Client: My starting design is an antibody Fv against a 14-3-3 domain-containing protein from Lithocarpus litseifolius.

Target: MAVAASAREENVYMGKLAEQAQRYEEMVEFMEKVSAAVKSKELTIEERNLLSVAYKNVIGARRALWRIISSIE

Starting design: VH: EVKLVESGGGLVQPGGSLRLSCATSGFTFSSYFMAWVRQPPGKALEWLAFILNFILDDTTDYSASVKGRFTISRDNSQSILYLQMNTLRAEDSATYYCARMRVVTYPLDYWGQGTLVTVSA VL: QVLMTQTPLSLPVSLGDQASISCRSSQSVLSSIASFDPEWYLQKPGQSPKLLIYKVSNRFSGVPDRFSGSGSGTDFTLKISRVEAEDLGVYYCFQSFPNPFTFGGGTKLEIK

Folding the sequences together gives this model.
């Protein structure tokens, strides 16, 4: 049997596709499945960067939380 | 199974302080946003504070009613959420709930059972 | 600040009736910028609140299909097609954008 991509790998792939399509709410949904499945210490640098991009784009249209995020950059 | 359990409520005098805890299990705590919500007896729910996840540096925000008096914090290593309540007033008497926040629409998908705080002389 | 006004405050029903609960936001201009449509919660007697509906119309896991949400702009509605005893309690709408996050005042669904 061929080794199928893990759910984690599939969610990372779909997160990247969603980013390319500028579908940031979908991107958050895929990347949250990644972060929910593992401890925070186990996220790769790539996964953390994808989560950060997804959050910033979704939250950037939400004024109150965007100000909070901008203050920590 | 996602579980949230509040503790630390009780009777306190006006001007006093109290620290609430919310012990969590069944999910990767540091990856979720968290919130405190209160409900005075017989009254509506009131959002108090949120704290973001570690990707967003555990950034916090507060409702105007508690800003400057209450502090939300988290211990990601122990999976515990806290609410430090200072300068308590009678109008702070309520059941206090912790809740987990989902990111996309910020729905509060799982709630604890609540802990009662009574502020009276 | 955004206010969420719920009507009615109390909704007496008979079991099997259709129920309709309204939630109105005081501020609509920001809703055209981002998706921050309200959620609906049910607090049964003696229990903590539970999520029913998110993003106006999406049922949370385990929520029966007799619950439906609709609306846009400033006016949102929760409908229950056939009220059952387990549906009794207080319903809250909630808006998480703009800050501060705001609950409606609640609607008590109770038996006539």
């Amino acid at each position: 049997m061929a080794v199928a991509a893990s759910a984690r790998e599939e969610n990372v792939y779909m997160g990247k596709l969603a980013e390319q399509a500028q579908r940031y709410e979908e991107m958050v949904e895929f990347m949250e499945k990644v972060s929910a499945a593992v401890k925070s210490k186990e996220l790769t640098i790539e996964e953390r960067n994808l989560l950060s991009v997804a959050y910033k784009n979704v939250i950037g249209a939400r004024r109150a939380l965007w100000r909070i995020i901008s203050s920590i950059e | 199974e996602v579980k949230l359990v509040e503790s630390g409520g009780g009777l306190v005098q006006p001007g006093g302080s109290l620290r609430l805890s919310c012990a969590t299990s069944g999910f990767t705590f540091s990856s979720y946003f968290m919130a405190w919500v209160r409900q005075p007896p017989g009254k509506a729910l009131e959002w108090l504070a949120f704290i973001l996840n570690f990707i967003l540096d555990d950034t916090t925000d507060y409702s105007a009613s508690v800003k400057g008096r209450f502090t939300i914090s988290r211990d990601n290593s122990q999976s515990i959420l806290y609410l430090q309540m200072n300068t308590l007033r009678a109008e702070d008497s309520a059941t206090y709930y912790c809740a987990r926040m989902r990111v996309v629409t910020y729905p509060l998908d799982y709630w604890g059972q609540g802990t009662l705080v009574t502020v009276s002389a | 600040q955004v206010l969420m006004t719920q009507t009615p405050l109390s909704l007496p029903v008979s079991l099997g009736d259709q129920a309709s609960i309204s939630c109105r936001s005081s501020q609509s201009v920001l809703s055209s910028i981002a998706s921050f449509d309200p959620e609906w919660y049910l607090q049964k007697p003696g229990q903590s609140p539970k999520l029913l509906i998110y993003k106006v119309s999406n049922r949370f896991s385990g929520v029966p299909d007799r619950f439906s949400g609709s609306g846009s702009g400033t006016d949102f509605t929760l409908k229950i097609s056939r009220v059952e005893a387990e549906d009794l309690g207080v319903y809250y709408c909630f808006q998480s954008f703009p800050n501060p996050f705001t609950f409606g005042g609640g609607t008590k669904l109770e038996i006539k």

How does it sit?

Consultant: The structures and binding effects here are computed estimates that experiments would have to confirm. H: and L: mark the heavy and light chains, each numbered sequentially; target residues have no prefix.

CDR-H2 covers Leu43, Arg48, Leu51 and Tyr55, while CDR-H1 hydrogen-bonds to the stretch from Ala36 to Ser40. CDR-H3 reaches Glu25, Val28, Tyr55, Arg62 and Leu65, and CDR-L3 lies along Ala61 to Ala64.

Client: How does binding shift, if at all, with H:T28Y and L:P98Q?

Consultant: H:Thr28 hydrogen-bonds to the Ala36 and Val38 backbones and touches Lys39; L:Pro98 grazes Arg63. Predicted binding hardly shifts, so the starting design stays. The tyrosine rests on Ala36 and the glutamine on Arg63. A new backbone hydrogen bond between L:Phe97 and Arg63 may offset those lost.

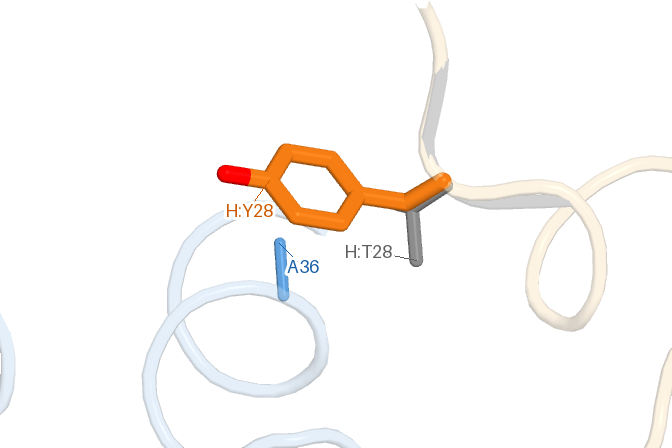
H:T28Y beside Ala36, with the old binder overlaid on the new pose, the old side chain gray, the new orange and the target blue. Here and below, any dashes link polar atoms that lie close in one sampled model; some don't hold up in repeat predictions, and the text doesn't count them.

Client: Is H:F33Y with H:N53R and L:S35V an upgrade?

Consultant: H:Phe33 brushes Tyr55 and Ile59, H:Asn53 hydrogen-bonds to Tyr55, and L:Ser35 has no stable contact. It's a large predicted downgrade. No reliable pose emerges, so contacts can't identify the cause.

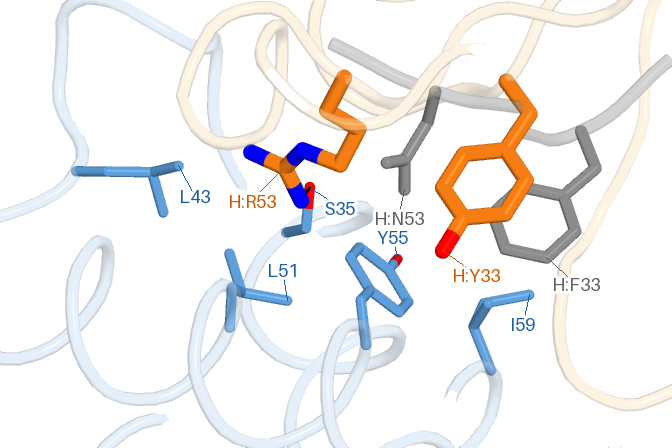
H:N53R and H:F33Y, with Leu51, Tyr55 and Ile59.

Client: If H:F54Y were built, would it beat the starting design?

Consultant: H:Phe54 lies against Ser40, Leu43 and Arg48. Probably not; they're predicted to be even. Tyrosine keeps only Ser40, suggesting some slack in this ring's packing.

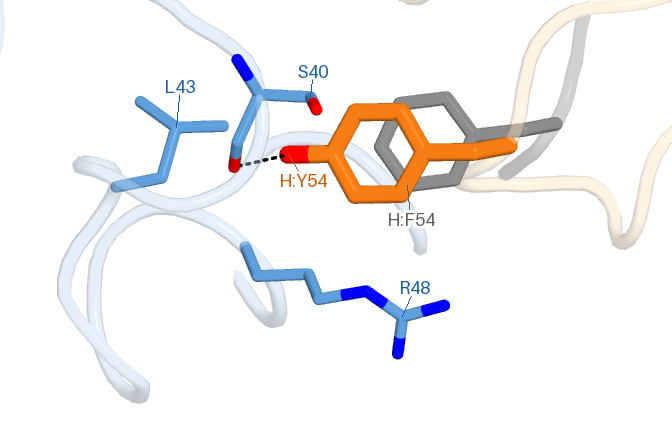
H:F54Y with Ser40, Leu43 and Arg48.

Client: Would binding be better or worse after H:L56M and L:P98Q?

Consultant: H:Leu56 touches Tyr55 and Ile69, and L:Pro98 skims Arg63. Better, by prediction, making this the best design so far. Methionine lies on Tyr55 and Lys56, while glutamine finds no lasting partner. A flexible, unbranched chain may suit that helix surface, though this mutant doesn't separate the mutations.

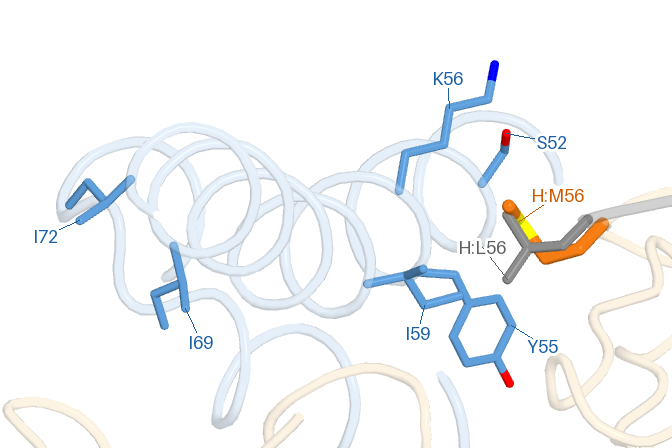
H:L56M with Tyr55, Lys56, Ile59 and Ile69.

Client: Does adding H:N53Q and H:I55V disrupt association?

Consultant: H:Asn53 hydrogen-bonds to Tyr55; H:Ile55 spans Arg48, Leu51, Ser52 and Tyr55. Yes, modelled association weakens. Glutamine touches Tyr55 without the bond, and the shorter valine keeps only Leu51 and Ser52. The pose moves, gaining CDR-H1 hydrogen bonds but losing L:Ser96's bond to Arg62. A looser fit around Tyr55 may be responsible.

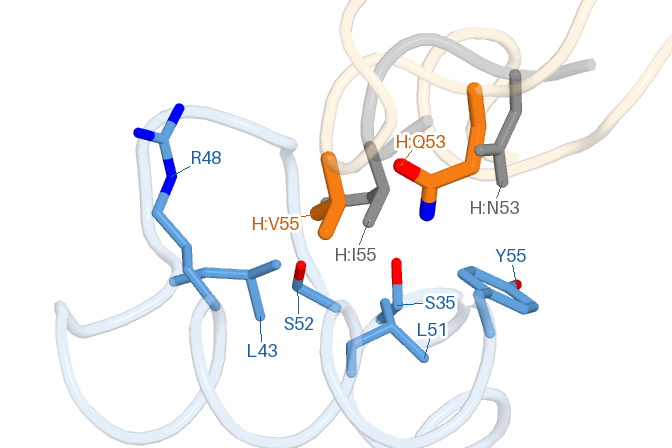
H:I55V and H:N53Q with Arg48, Leu51, Ser52 and Tyr55.

Client: Might H:F33I bind more poorly?

Consultant: H:Phe33 now rests on Ile59. Yes, poorer binding is expected. Isoleucine makes no consistent contact, and H:Val103 loses its backbone hydrogen bond to Arg62 while gaining Tyr55. The ring probably supplies reach that isoleucine lacks.

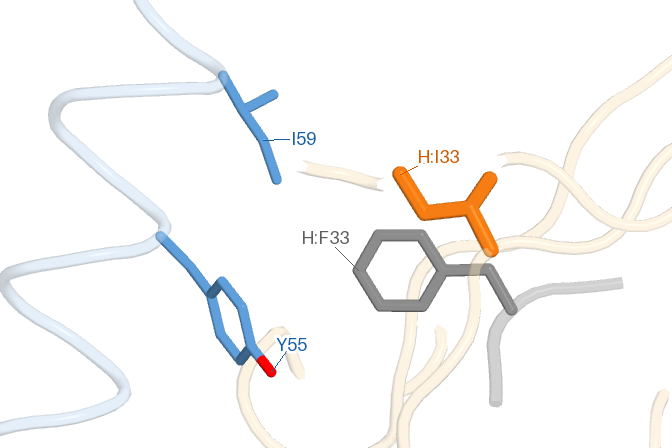
H:F33I with Tyr55 and Ile59.

Client: Which way, if any, does binding shift with H:N53L and L:F36D?

Consultant: H:Asn53 bonds to Tyr55, and L:Phe36 leans on Arg62. Predicted binding shifts sharply downward, with no dependable pose to inspect. Leucine's side chain can't hydrogen-bond and aspartate offers no aromatic surface; either could matter.

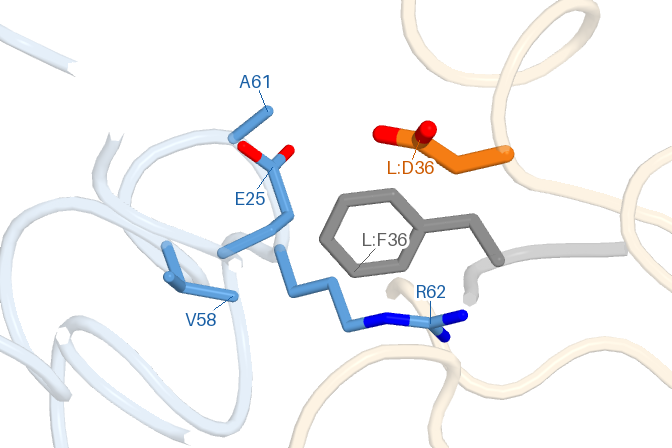
L:F36D with Glu25, Val58, Ala61 and Arg62.

Client: Are H:V103S and L:F97S an upgrade over the best design so far?

Consultant: H:Val103 touches Ile59 and bonds through its backbone to Arg62, which L:Phe97 only grazes. No, they're a predicted downgrade. H:Ser103 merely brushes Glu32 and Tyr55, and L:Ser97 brushes Arg62. The binder repositions, gaining polar bonds to Glu29 but losing H:Val104's contacts with Glu25 and Val28 and L:Ser96's bond to Arg62. Reduced hydrophobic packing is a plausible cause.

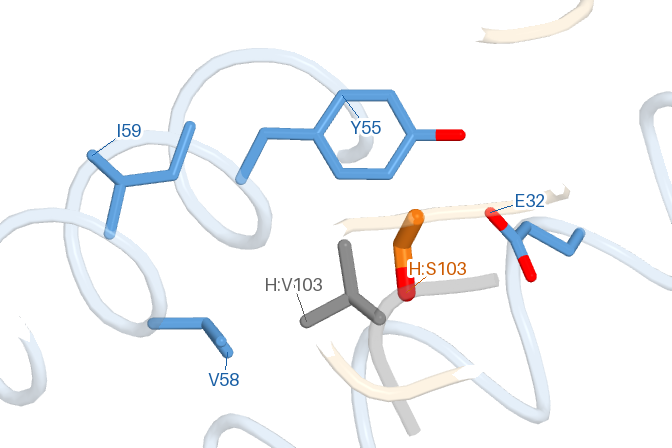
H:V103S with Glu32, Tyr55, Val58 and Ile59.

Client: Assuming a mutant with H:N53W and H:M56E were built, would it come out ahead?

Consultant: Both original residues contact Tyr55, and H:Met56 also meets Lys56. Probably not; it's predicted to fall far short. Its pose is uncertain, so extra bulk or charge beside Tyr55 is only a possible explanation.

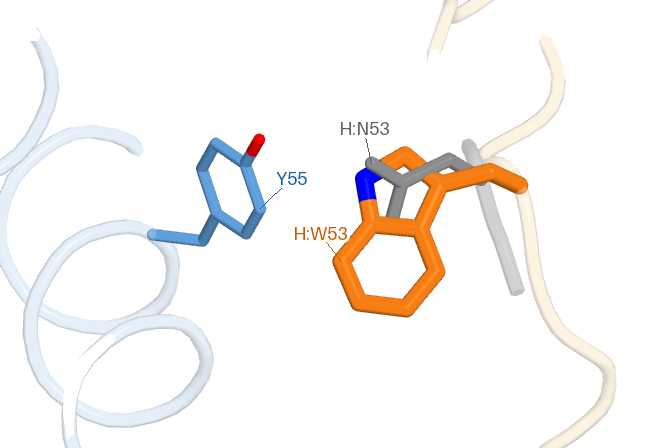
H:N53W beside Tyr55, with the mutant overlaid on the earlier design's pose.

Client: Would it bind better or worse after H:F54Y and L:I33V?

Consultant: H:Phe54 currently touches Ser40 and Leu43; L:Ile33 just reaches Glu25. Neither; predicted binding is similar, and the mutations aren't kept. Tyrosine settles on Arg48 and valine skims Ala61, apparently trading comparable contacts.

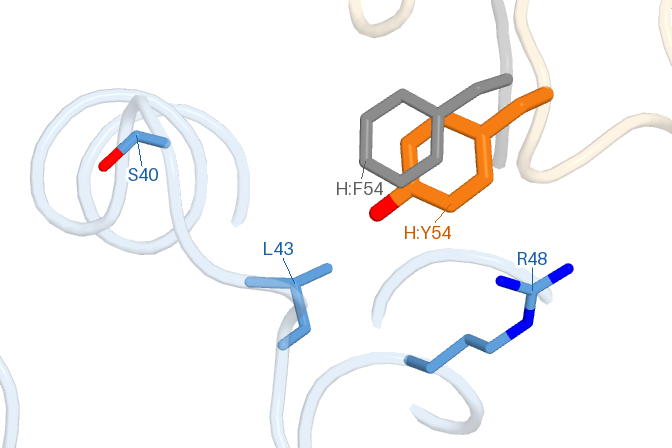
H:F54Y alongside Ser40, Leu43 and Arg48.

Client: Do H:F33W, L:I33V and L:N99R disrupt association?

Consultant: H:Phe33 sits on Ile59, L:Ile33 grazes Glu25, and L:Asn99 has no regular partner. Yes, weaker association is predicted. Tryptophan keeps Ile59, valine disengages, and arginine lies against Trp66. Elsewhere, H:Val103 loses Ile59 and L:Ser96 its Arg62 bond, which may outweigh the gains.

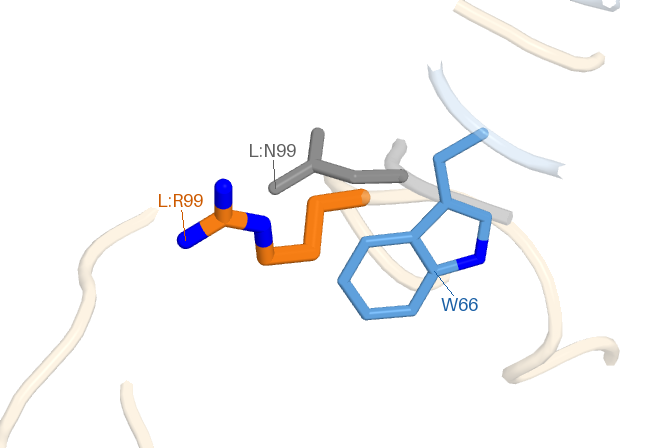
L:N99R with Trp66.

Client: Might H:T28Y, H:N53D and L:F97V together bind more poorly?

Consultant: H:Thr28 has no stable contact at this point, H:Asn53 bonds to Tyr55, and L:Phe97 brushes Arg62. No, better binding is expected, and all three carry forward. In an altered pose, tyrosine covers Ala36 through Lys39, aspartate touches Tyr55 without the hydrogen bond, and valine still only skims Arg62. H:Ser30 bonds to Ser40, and L:Leu30 reaches Ile69. Broader coverage may help, but no single mutation can take credit.

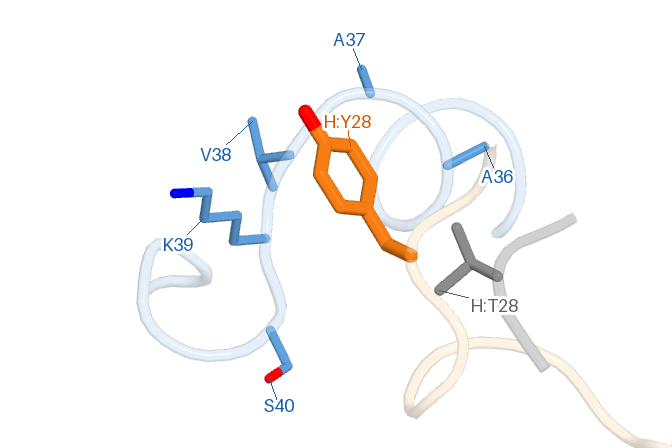
H:T28Y with Ala36 through Ser40.

Client: Can you tell me how binding shifts, if at all, with L:V97I?

Consultant: L:Val97 scarcely reaches Arg62. Predicted binding shifts strongly upward, and the mutation is kept. Isoleucine nestles against Arg62, Leu65 and Ile69, so its extra carbon probably improves the fit on this largely hydrophobic helix face. L:Gln98 and the L:Gln1 backbone also gain hydrogen bonds to Glu73, and L:Asn99 meets Trp66.

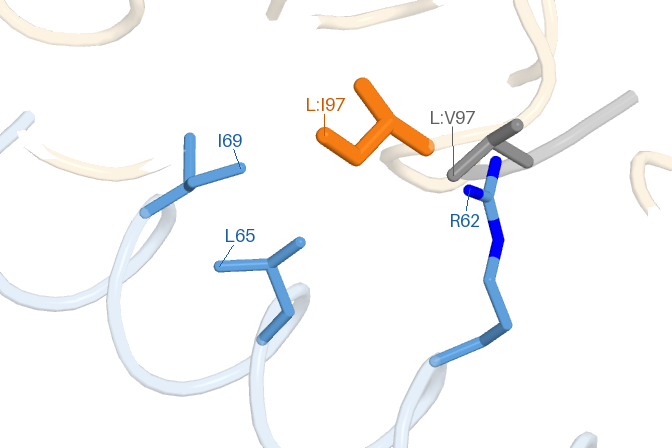
L:V97I with Arg62, Leu65 and Ile69.

Client: Is L:Q98L with L:N99I an upgrade on that?

Consultant: Both original residues touch Trp66, and L:Gln98 hydrogen-bonds to Ser70 and Glu73. No, it's a large computed downgrade. Leucine contacts Leu65, Trp66 and Ile69, while isoleucine only grazes Trp66. The added hydrophobic contact seemingly can't replace the polar bonds, though either mutation could contribute.

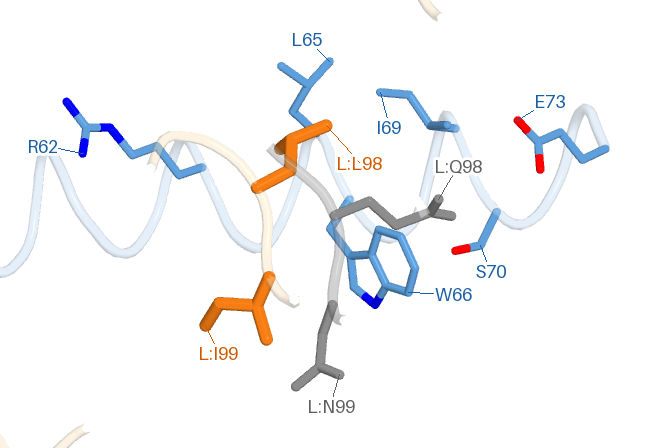
L:Q98L and L:N99I with Leu65, Trp66, Ile69, Ser70 and Glu73.

Client: If H:M56L were built, would it beat the best design so far?

Consultant: H:Met56 now spans Tyr55, Lys56 and Ile59. Probably not; predicted binding falls far short. Leucine retains only Tyr55. This lone reversion suggests that methionine's longer reach matters in this pose.

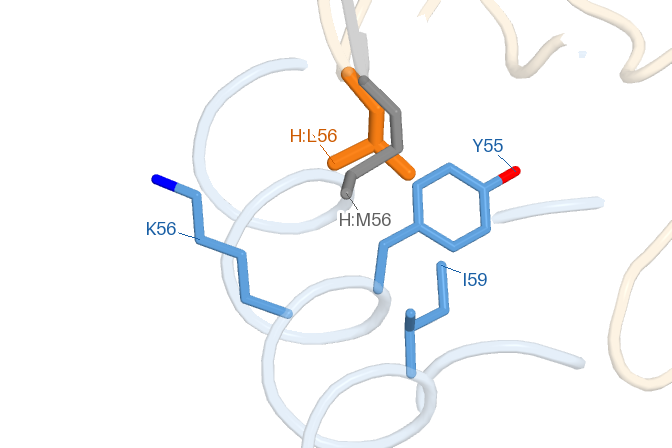
H:M56L with Tyr55, Lys56 and Ile59.

Client: Which design is best overall?

Consultant: The one carrying H:T28Y, H:N53D, H:L56M, L:F97I and L:P98Q. It's predicted to bind far better than the start, with a confidently modelled interface.

Final design: VH: EVKLVESGGGLVQPGGSLRLSCATSGFYFSSYFMAWVRQPPGKALEWLAFILDFIMDDTTDYSASVKGRFTISRDNSQSILYLQMNTLRAEDSATYYCARMRVVTYPLDYWGQGTLVTVSA VL: QVLMTQTPLSLPVSLGDQASISCRSSQSVLSSIASFDPEWYLQKPGQSPKLLIYKVSNRFSGVPDRFSGSGSGTDFTLKISRVEAEDLGVYYCFQSIQNPFTFGGGTKLEIK

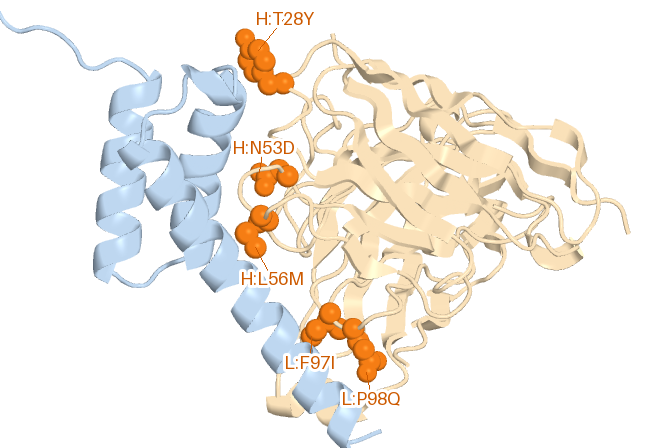
The final complex, with the target pale blue, the binder pale orange and side chains that differ from the start as orange spheres.

Client: What does this target want from a binder?

Consultant: The predictions favor close packing on two patches. Around Tyr55 and Ile59, they favor phenylalanine at H:33 and flexible methionine at H:56, supported by H:Ile55 and H:Val103. Around Leu65 and Ile69, they favor isoleucine over valine at L:97, beside polar L:Gln98 bonding to Ser70 and Glu73, and L:Asn99 on Trp66. Single mutations back the choices at H:33, H:56 and L:97; the rest are less certain.

H:Tyr28 covers Ala36 through Lys39, and H:54 accepts phenylalanine or tyrosine. Salt bridges join H:Arg102 to Glu32 and L:Lys55 to Glu25.

The predictions argue against shortening the hydrophobic contacts or making L:98 and L:99 both hydrophobic. At H:53 they favor compact, polar asparagine or aspartate: every mutant with something larger there fares worse, though always alongside other mutations.